# Fitting a helical minibinder to a Methanosarcina PIN domain protein

This site on the ribonuclease PIN domain-containing protein from Methanosarcina posed a problem of mixed chemistry. Exposed leucines lay along a helix among acidic and basic side chains, with polar loops nearby. A binder had to cover the hydrophobic surface while leaving the surrounding charges either paired or in water.

Target sequence: MDYYTKREKRRKMTSYIADSAVFIMGNCNVDSSLLITVPSVVDELKSRDAVLRFDLAKEGGLRVEWPEPEMVKEVREKAEQTRDSEELSKTDLEILAKALEHRETAVLLTDDYAVQNVAVQLGIQVKPIAQKKIKDVLIWQKQCIGCKKTFEKGDECPICGSPLKKKRKKRLKSKSHQES

Starting minibinder, 68 residues: QKRKKLSPGEIIKEMRNIYRYFFERYLKLLKKIAETKLSPKELAGYMQTALNIFIRNVTFNYEDLLAQ

Structure prediction before any mutation:
């Protein structure tokens, strides 16, 4: 712990849990002193730009904290119950666990829809990384694994009887040219 | 009397310690920026960001010191 970087505890201030994309994309507007991430996110940063953004954020007050093992276990169990476990990496589980640990006061920053879905089921507040006025609505549809047709809901294809799996429907891409 | 009131000389000494600590960290960030293959515009932007972080860290600690 650095001598001069100790900060007073900020009770009731919102903290933001950052997944890897926060550093990879470089478009997050959250003050670094409010950011928390996990060591496995740091390990995923490959590009010099992402590493540089992380180093700058850390100097600006970003904290790197291990998730509590109990929280990791709870996230894993929830993901298995909801059939999301195959879509979540170890890092995804750990950022969800850190966010769960601070559920009452934290916001999870992620653009990954599978992570967003599990976060909602755990009662975790979630927001997209770039908080511009882009209407990135989490829209899921179901796709038949047999005939590939898509449906709004259900567990079985009404045409061929094969299972339906979750698939991202779309993102509102027209907003990407609205940036000023 | 064991009050924690610092003399003016002690305050200035601690301000210098705070400045030197963060200045060295700032120089390390500049080295990392210079070692990254960036366009001139990106380089200037990151150097400005590092400078702003340095100023904020020093200012936070000065405010903390002077509030005692």
């Amino acid at each position: 712990m650095d001598y001069y970087t100790k900060r007073e505890k900020r009770r009731k201030m919102t903290s933001y849990i950052a997944d890897s994309a926060v550093f990879i994309m470089g478009n997050c507007n959250v003050d670094s002193s409010l950011l928390i991430t996990v060591p496995s996110v740091v390990d995923e940063l490959k590009s010099r730009d992402a590493v540089l953004r992380f180093d700058l954020a850390k100097e600006g007050g970003l904290r790197v904290e291990w998730p509590e093992p109990e929280m990791v276990k709870e996230v894993r169990e929830k993901a298995e119950q909801t059939r999301d476990s195959e879509e979540l990496s170890k890092t995804d589980l750990e950022i969800l666990a850190k966010a769960l640990e601070h559920r009452e006061t934290a916001v999870l920053l992620t653009d990954d829809y599978a992570v967003q879905n599990v976060a909602v089921q755990l009662g975790i507040q979630v927001k997209p990384i770039a908080q511009k006025k882009i209407k990135d609505v989490l829209i899921w549809q179901k796709q038949c694994i047999g005939c590939k047709k898509t449906f709004e809901k259900g567990d079985e294809c009404p045409i061929c009887g094969s299972p339906l799996k979750k698939k991202r429907k779309k993102r509102l891409k027209s907003k990407s040219h609205q940036e000023s | 009397q064991k009050r924690k009131k610092l003399s003016p000389g002690e305050i200035i000494k601690e301000m210098r310690n705070i400045y030197r600590y963060f200045f060295e960290r700032y120089l390390k960030l500049l080295k990392k920026i210079a070692e990254t293959k960036l366009s001139p515009k990106e380089l200037a932007g990151y150097m400005q960001t590092a400078l702003n972080i340095f100023i904020r860290n020093v200012t936070f600690n000065y405010e903390d010191l002077l509030a005692q």

All structures and binding effects here were predicted by a model, and experiments might show otherwise.

The binder laid two helices across target L52 and L56 and reached as far as target Y4, in the N-terminal loop. Each candidate was compared with its parent, the best design at that point. Target residues are labelled as such throughout, and all others belong to the binder.

## The helical core and the edge near the target's N-terminus

The first candidate combined A50→P and R56→N in helix 2, where A50 grazed target L56 and R56 formed a salt bridge with target D31. It scored far below the parent and could not be placed reliably on the target. Proline may have disrupted the helix, and asparagine lacked the charge for the bridge, but the two effects were not separated.

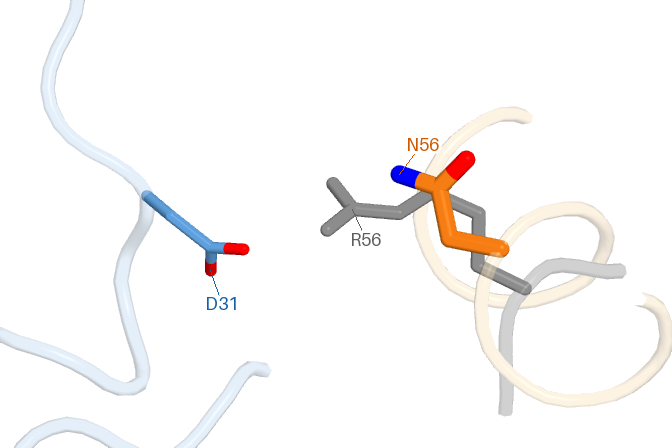
R56→N beside target D31, with the old side chain in gray, the new one in orange and the target in blue. The close-ups each come from a single predicted structure, whose polar contacts are dashed; the description keeps to bonds found in a majority of the models.

N61→E replaced a helix 2 residue that hydrogen-bonded to the backbone of target Y4. The candidate scored about level with the parent and was not kept. E61 found no stable partner and the binder shifted, losing the contacts of E14 and I18 with target Y4 and of Y21 with target D2. The contacts did not explain why this cost so little.

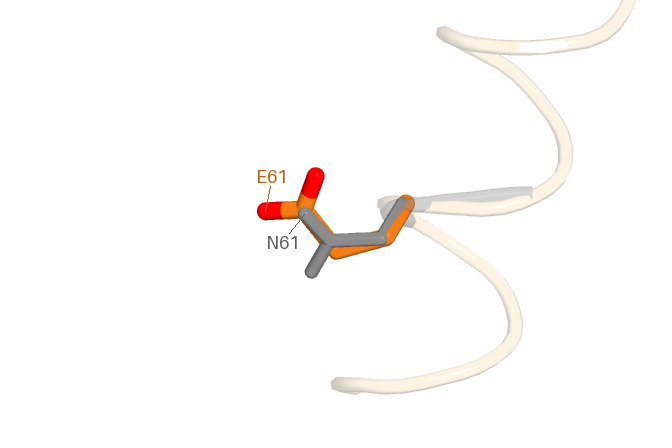
N61→E, with the old binder laid onto the new pose and no target residue near enough to draw.

L29→Y and I53→F changed both helices. L29, in helix 1, rested against target D55, L56 and E59, and I53, in helix 2, against target L56, E59 and G60. The modelled interface deteriorated sharply, leaving no dependable binding geometry. One or both rings probably crowded the core.

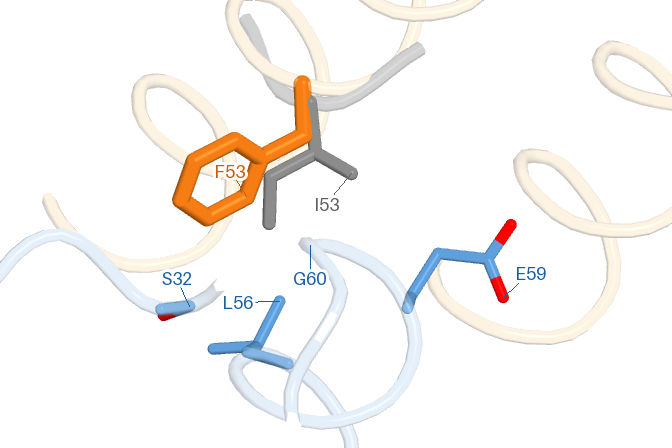
I53→F laid onto the parent's pose, with target S32, L56, E59 and G60.

A50→V was paired with N61→E, altering the light contact with target L56 and the hydrogen bond to target Y4. This candidate was predicted to bind far more weakly, and its position on the target was uncertain. Since N61→E alone had been neutral, suspicion fell on valine, whose branched side chain needs more room than alanine and suits a helix less well.

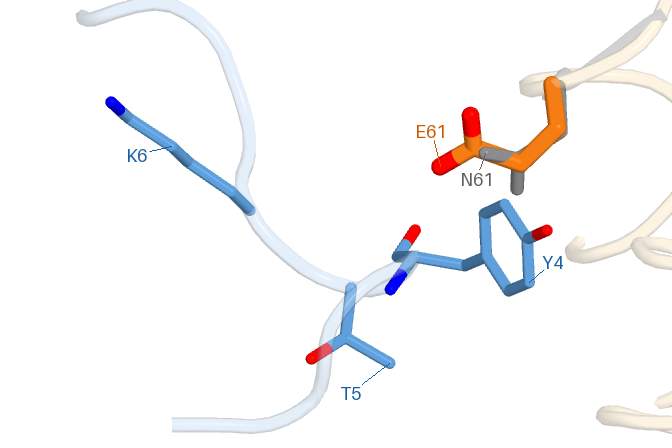
N61→E laid onto the parent's pose, near target Y4, T5 and K6.

F60→E exchanged a helix 2 aromatic residue that had no persistent target contact for an acid. The candidate scored above the parent and replaced it. E60 made no steady contact in this model either, so the cause was unclear. A negative charge may have suited the nearby target K6 and R7 better than an exposed ring did.

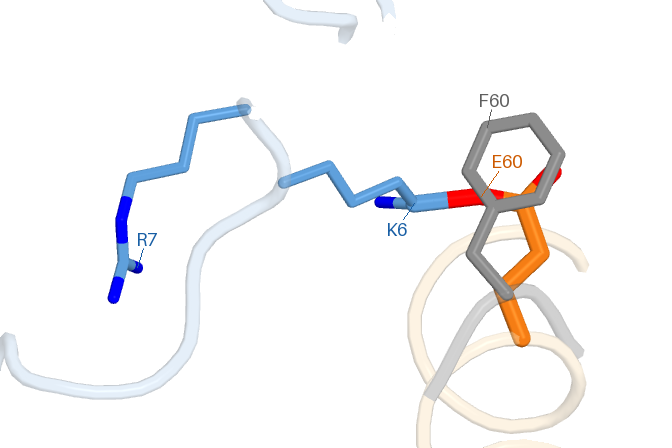
F60→E with target K6 and R7.

## The surface around target L56

N17→L in helix 1 came with A50→V. The original residues only brushed target Y4 and L56, respectively. The pair scored far below the parent, with no trustworthy placement. Valine at position 50 had now appeared in two large losses, suggesting a need for a small residue there, although it was never tested alone.

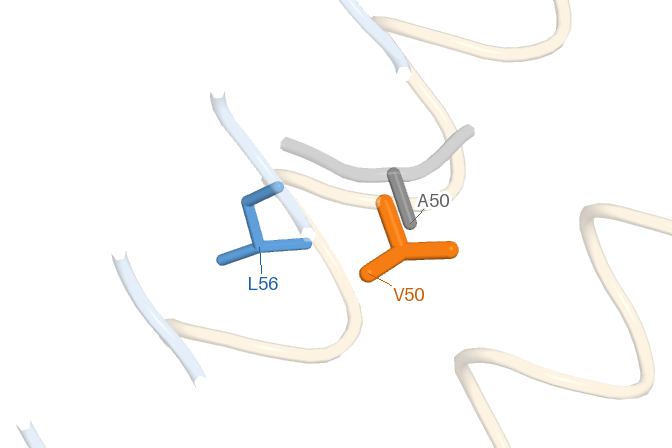
A50→V next to target L56.

T49→Q lengthened a helix 2 side chain that, in this parent, just reached target L56. The modelled interface improved, and the mutation was carried forward. Q49 touched that leucine just as lightly, so contacts did not account for the gain. Glutamine's greater preference for helices was a possible reason.

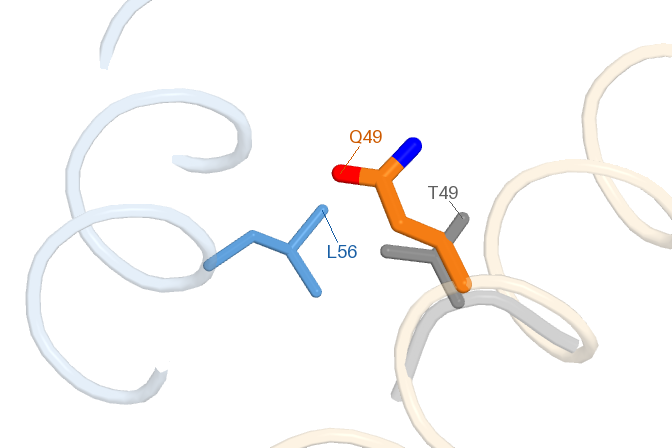
T49→Q next to target L56.

F22→Y and L29→W enlarged two helix 1 residues. F22 skimmed target E59, while L29 sat against target D55, L56 and E59. Predicted binding was much weaker, and no reliable complex emerged. Tryptophan was the larger change in bulk, but this pair alone could not assign the blame.

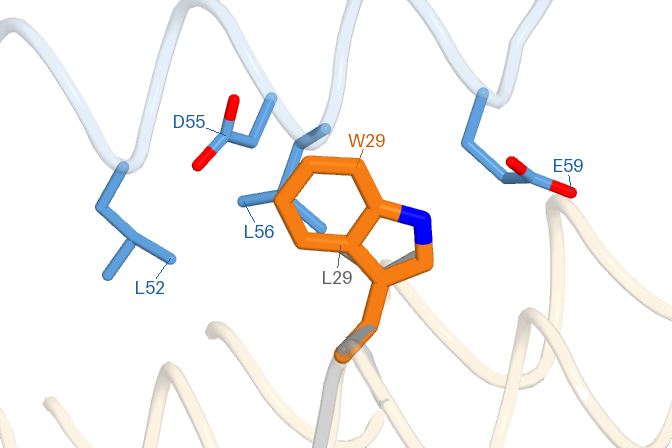
L29→W laid onto the parent's pose, with target L52, D55, L56 and E59.

The next candidate carried only L29→W, at the same contact with target D55, L56 and E59. It scored far below the parent and lacked a credible pose, showing that tryptophan was enough to cause such a loss. Together with the earlier tyrosine candidate, this suggested a space that fitted leucine but not a large, rigid ring.

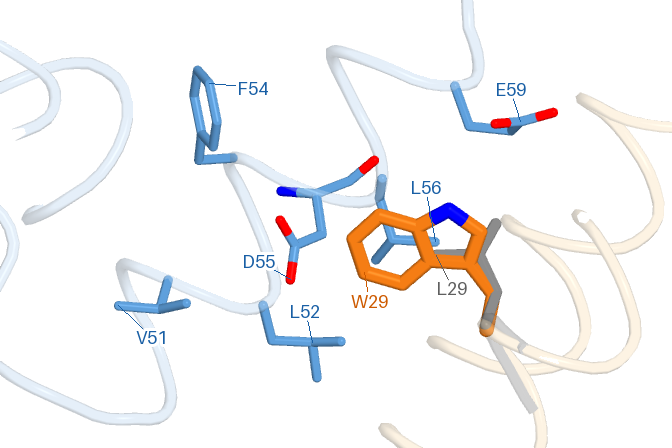
L29→W alone, laid onto the parent's pose among target V51, L52, F54, D55, L56 and E59.

## The charged flanks and the connecting loop

R56→Y replaced the arginine that formed a salt bridge with target D31 and a hydrogen bond with target S33. The candidate was predicted to bind more weakly. Y56 merely grazed target R7, and a new contact between F22 and target T5 did not compensate. This acidic, polar loop apparently favored arginine's charge and reach.

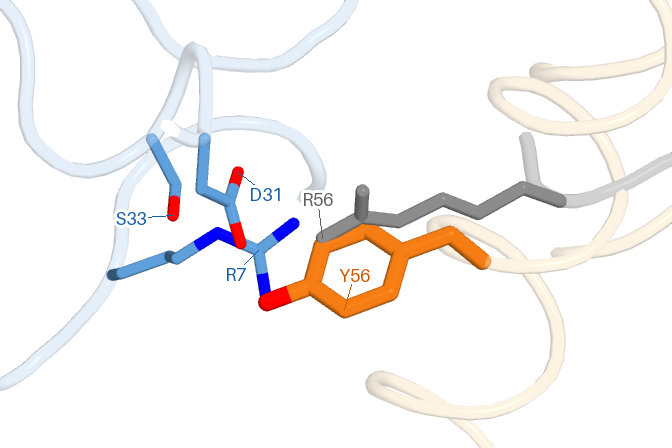
R56→Y with target R7, D31 and S33.

T36→I, in the loop between the binder's helices, was combined with M47→Q in helix 2. T36 lay against target L52, and M47 had no regular partner on the target. The modelled interface improved, and both mutations were kept. I36 covered target R48 as well as L52, and Q49 settled against target L56. Isoleucine plausibly suited the leucine and the hydrocarbon stem of the arginine, though M47→Q may also have contributed.

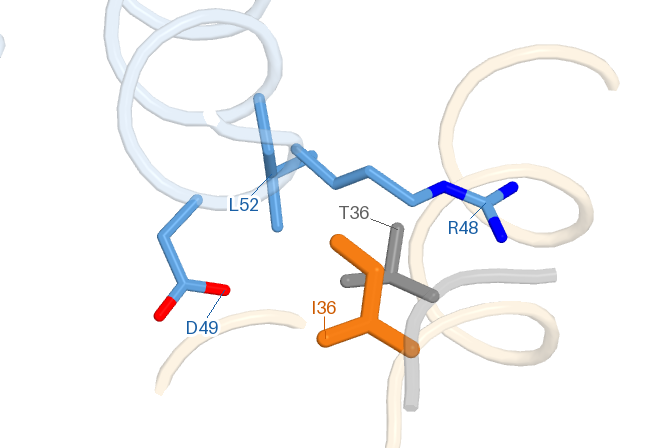
T36→I with target R48, D49 and L52.

R56→Q and V58→L changed the partner of target D31 and S33, along with a helix 2 residue that made no lasting target contact. The candidate scored below the parent. Q56 scarcely reached target D31, and L58 stayed out of the interface. The lost salt bridge was the likelier cause, consistent with the other neutral replacements of R56.

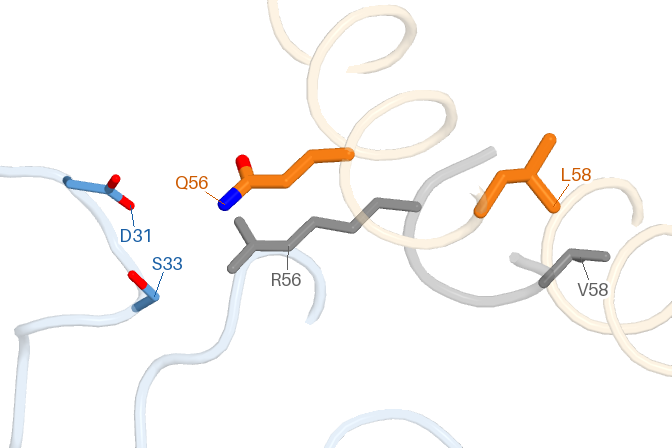
R56→Q and V58→L, with target D31 and S33.

Q49→V and I53→Y altered neighboring turns of helix 2. Both original residues leaned on target L56, and I53 also met target E59 and G60. The modelled interface deteriorated. V49 had little contact with the leucine, whereas Y53 retained the old packing and hydrogen-bonded to target S32. Hydrogen bonds also appeared from the E35 backbone to target R48, from R56 to the backbone of target G60, and from N57 to target E59. Looser packing at position 49 or strain from the ring may have outweighed them.

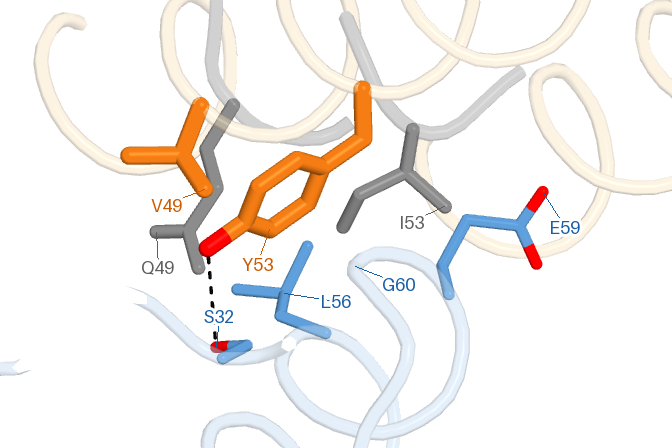
I53→Y and Q49→V, with target S32, L56, E59 and G60.

L38→D put an acid at a loop position with no consistent target contact. Predicted binding was essentially unchanged, and the parent was retained. D38 remained unengaged, while its neighbor K37 gained a salt bridge with target D49. Such a pair may be worth little where water competes for both charges.

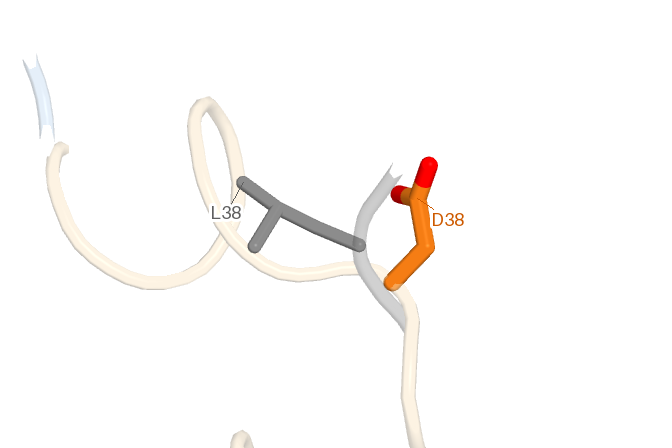
L38→D, with no target residue near enough to draw.

## The patch around target L52

I33→Y changed a helix 1 residue that rested on target L52. The candidate scored far below the parent. Y33 still met that leucine, but L29 lost contact with target L56, and Y46 traded its hydrogen bond to target R53 for one to target D49. The K37 backbone also gained a hydrogen bond to target R48. The larger ring seemed to keep its own contact at the expense of the surrounding core.

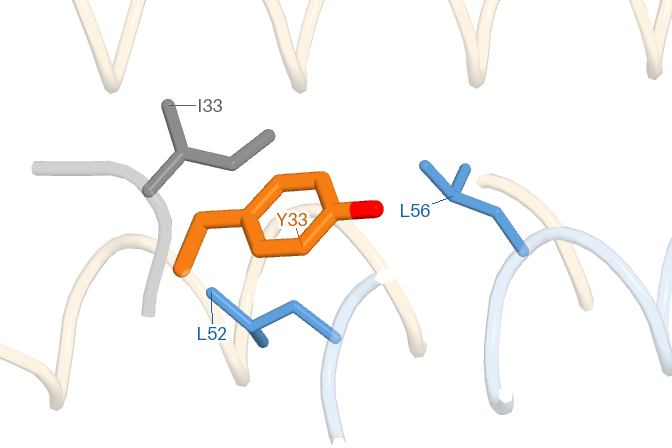
I33→Y with target L52 and L56.

K32→Q in helix 1 was paired with L43→R in helix 2. K32 formed a salt bridge with target D55, and L43 had no stable target contact. This candidate was predicted to bind more tightly and became the parent. Q32 hydrogen-bonded to target D55 and lay against both it and target L52, while the E35 backbone gained a hydrogen bond to target R48. R43 found no steady partner. A neutral amide may have suited this border between hydrophobic and acidic surface, but neither mutation was tested separately.

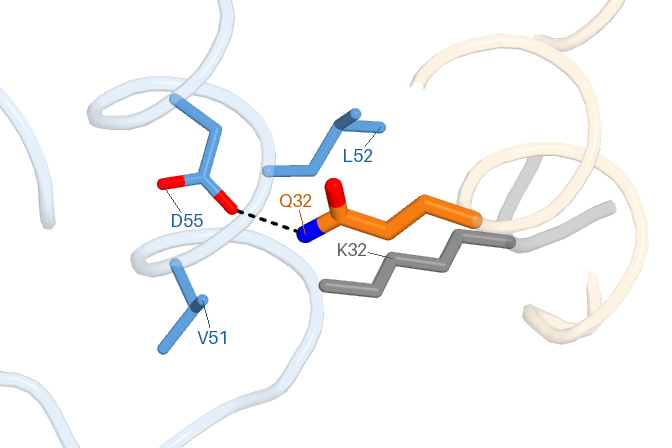
K32→Q with target V51, L52 and D55.

## The edges of helix 2

Q49→Y placed a ring where glutamine lay against target L56. The modelled interface deteriorated. Y49 kept that contact and added a hydrogen bond to target S32, but the bond between the E35 backbone and target R48 disappeared. Accommodating tyrosine may have changed how the binder sat along the target helix.

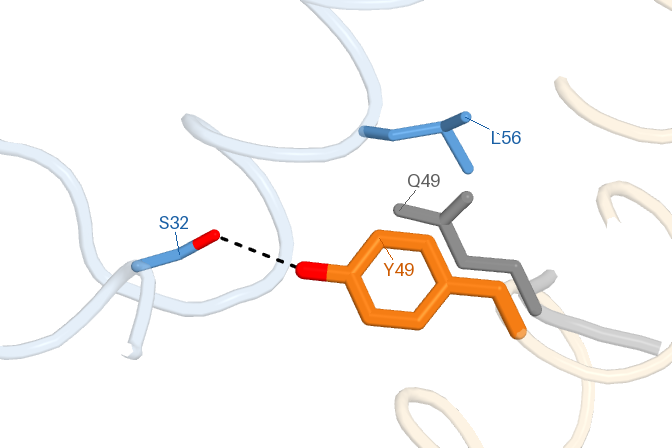
Q49→Y with target S32 and L56.

D64→S replaced an acid near the end of helix 2 that formed a salt bridge with target R7. The candidate scored about the same as the parent and was not adopted. S64 had no lasting target contact, suggesting that this peripheral bridge contributed little.

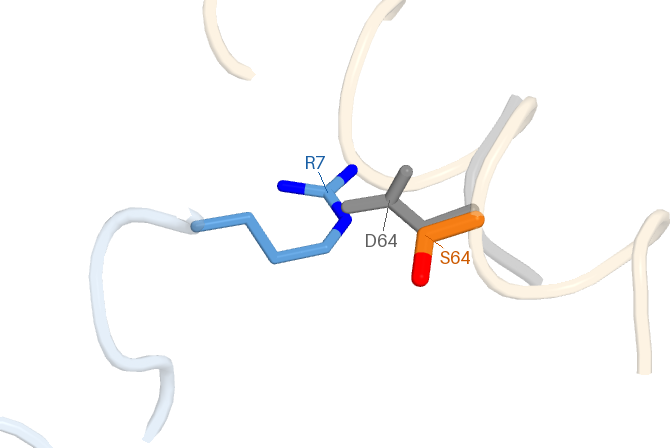
D64→S with target R7.

## The interface as a whole

The best design carried K32→Q, T36→I, L43→R, M47→Q, T49→Q and F60→E. It scored far above the starting design, and its interface was predicted with confidence.

Final sequence: QKRKKLSPGEIIKEMRNIYRYFFERYLKLLKQIAEIKLSPKERAGYQQQALNIFIRNVTENYEDLLAQ

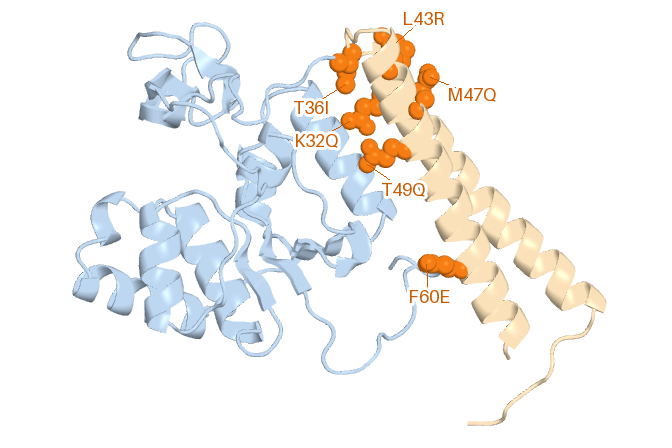
The final complex, with the target in pale blue, the binder in pale orange and the side chains that differ from the start as orange spheres.

The predictions favored an aliphatic core, with L29, I33 and I53 covering the target helix from L52 to G60 and a small alanine at position 50. Beside it, they favored hydrophobic I36 against target R48 and L52, and glutamines at positions 32 and 49 against target D55 and L56, respectively. Of those three, only Q49 earned its place in a single mutation. On the flanks, they preferred arginine at position 56 for target D31 and S33, and glutamate over phenylalanine at position 60, which touched target K6 in the final model.

Other contacts were present but never tested by mutation: Y46 with target L52, R53 and L56; R25 and N57 with target E59; and E14, I18 and Y21 around target Y4.

The predictions disfavored candidates with aromatic rings at positions 29, 33, 49 or 53, proline or valine at 50, or a neutral residue at 56, although the evidence at 50 and 53 came only from paired mutations. Extra hydrogen bonds did not rescue bulky substitutions, and gaining or losing a salt bridge at the outer rim mattered little. Above all, the models favored preserving the close fit over the target's leucines and the charge pair with target D31.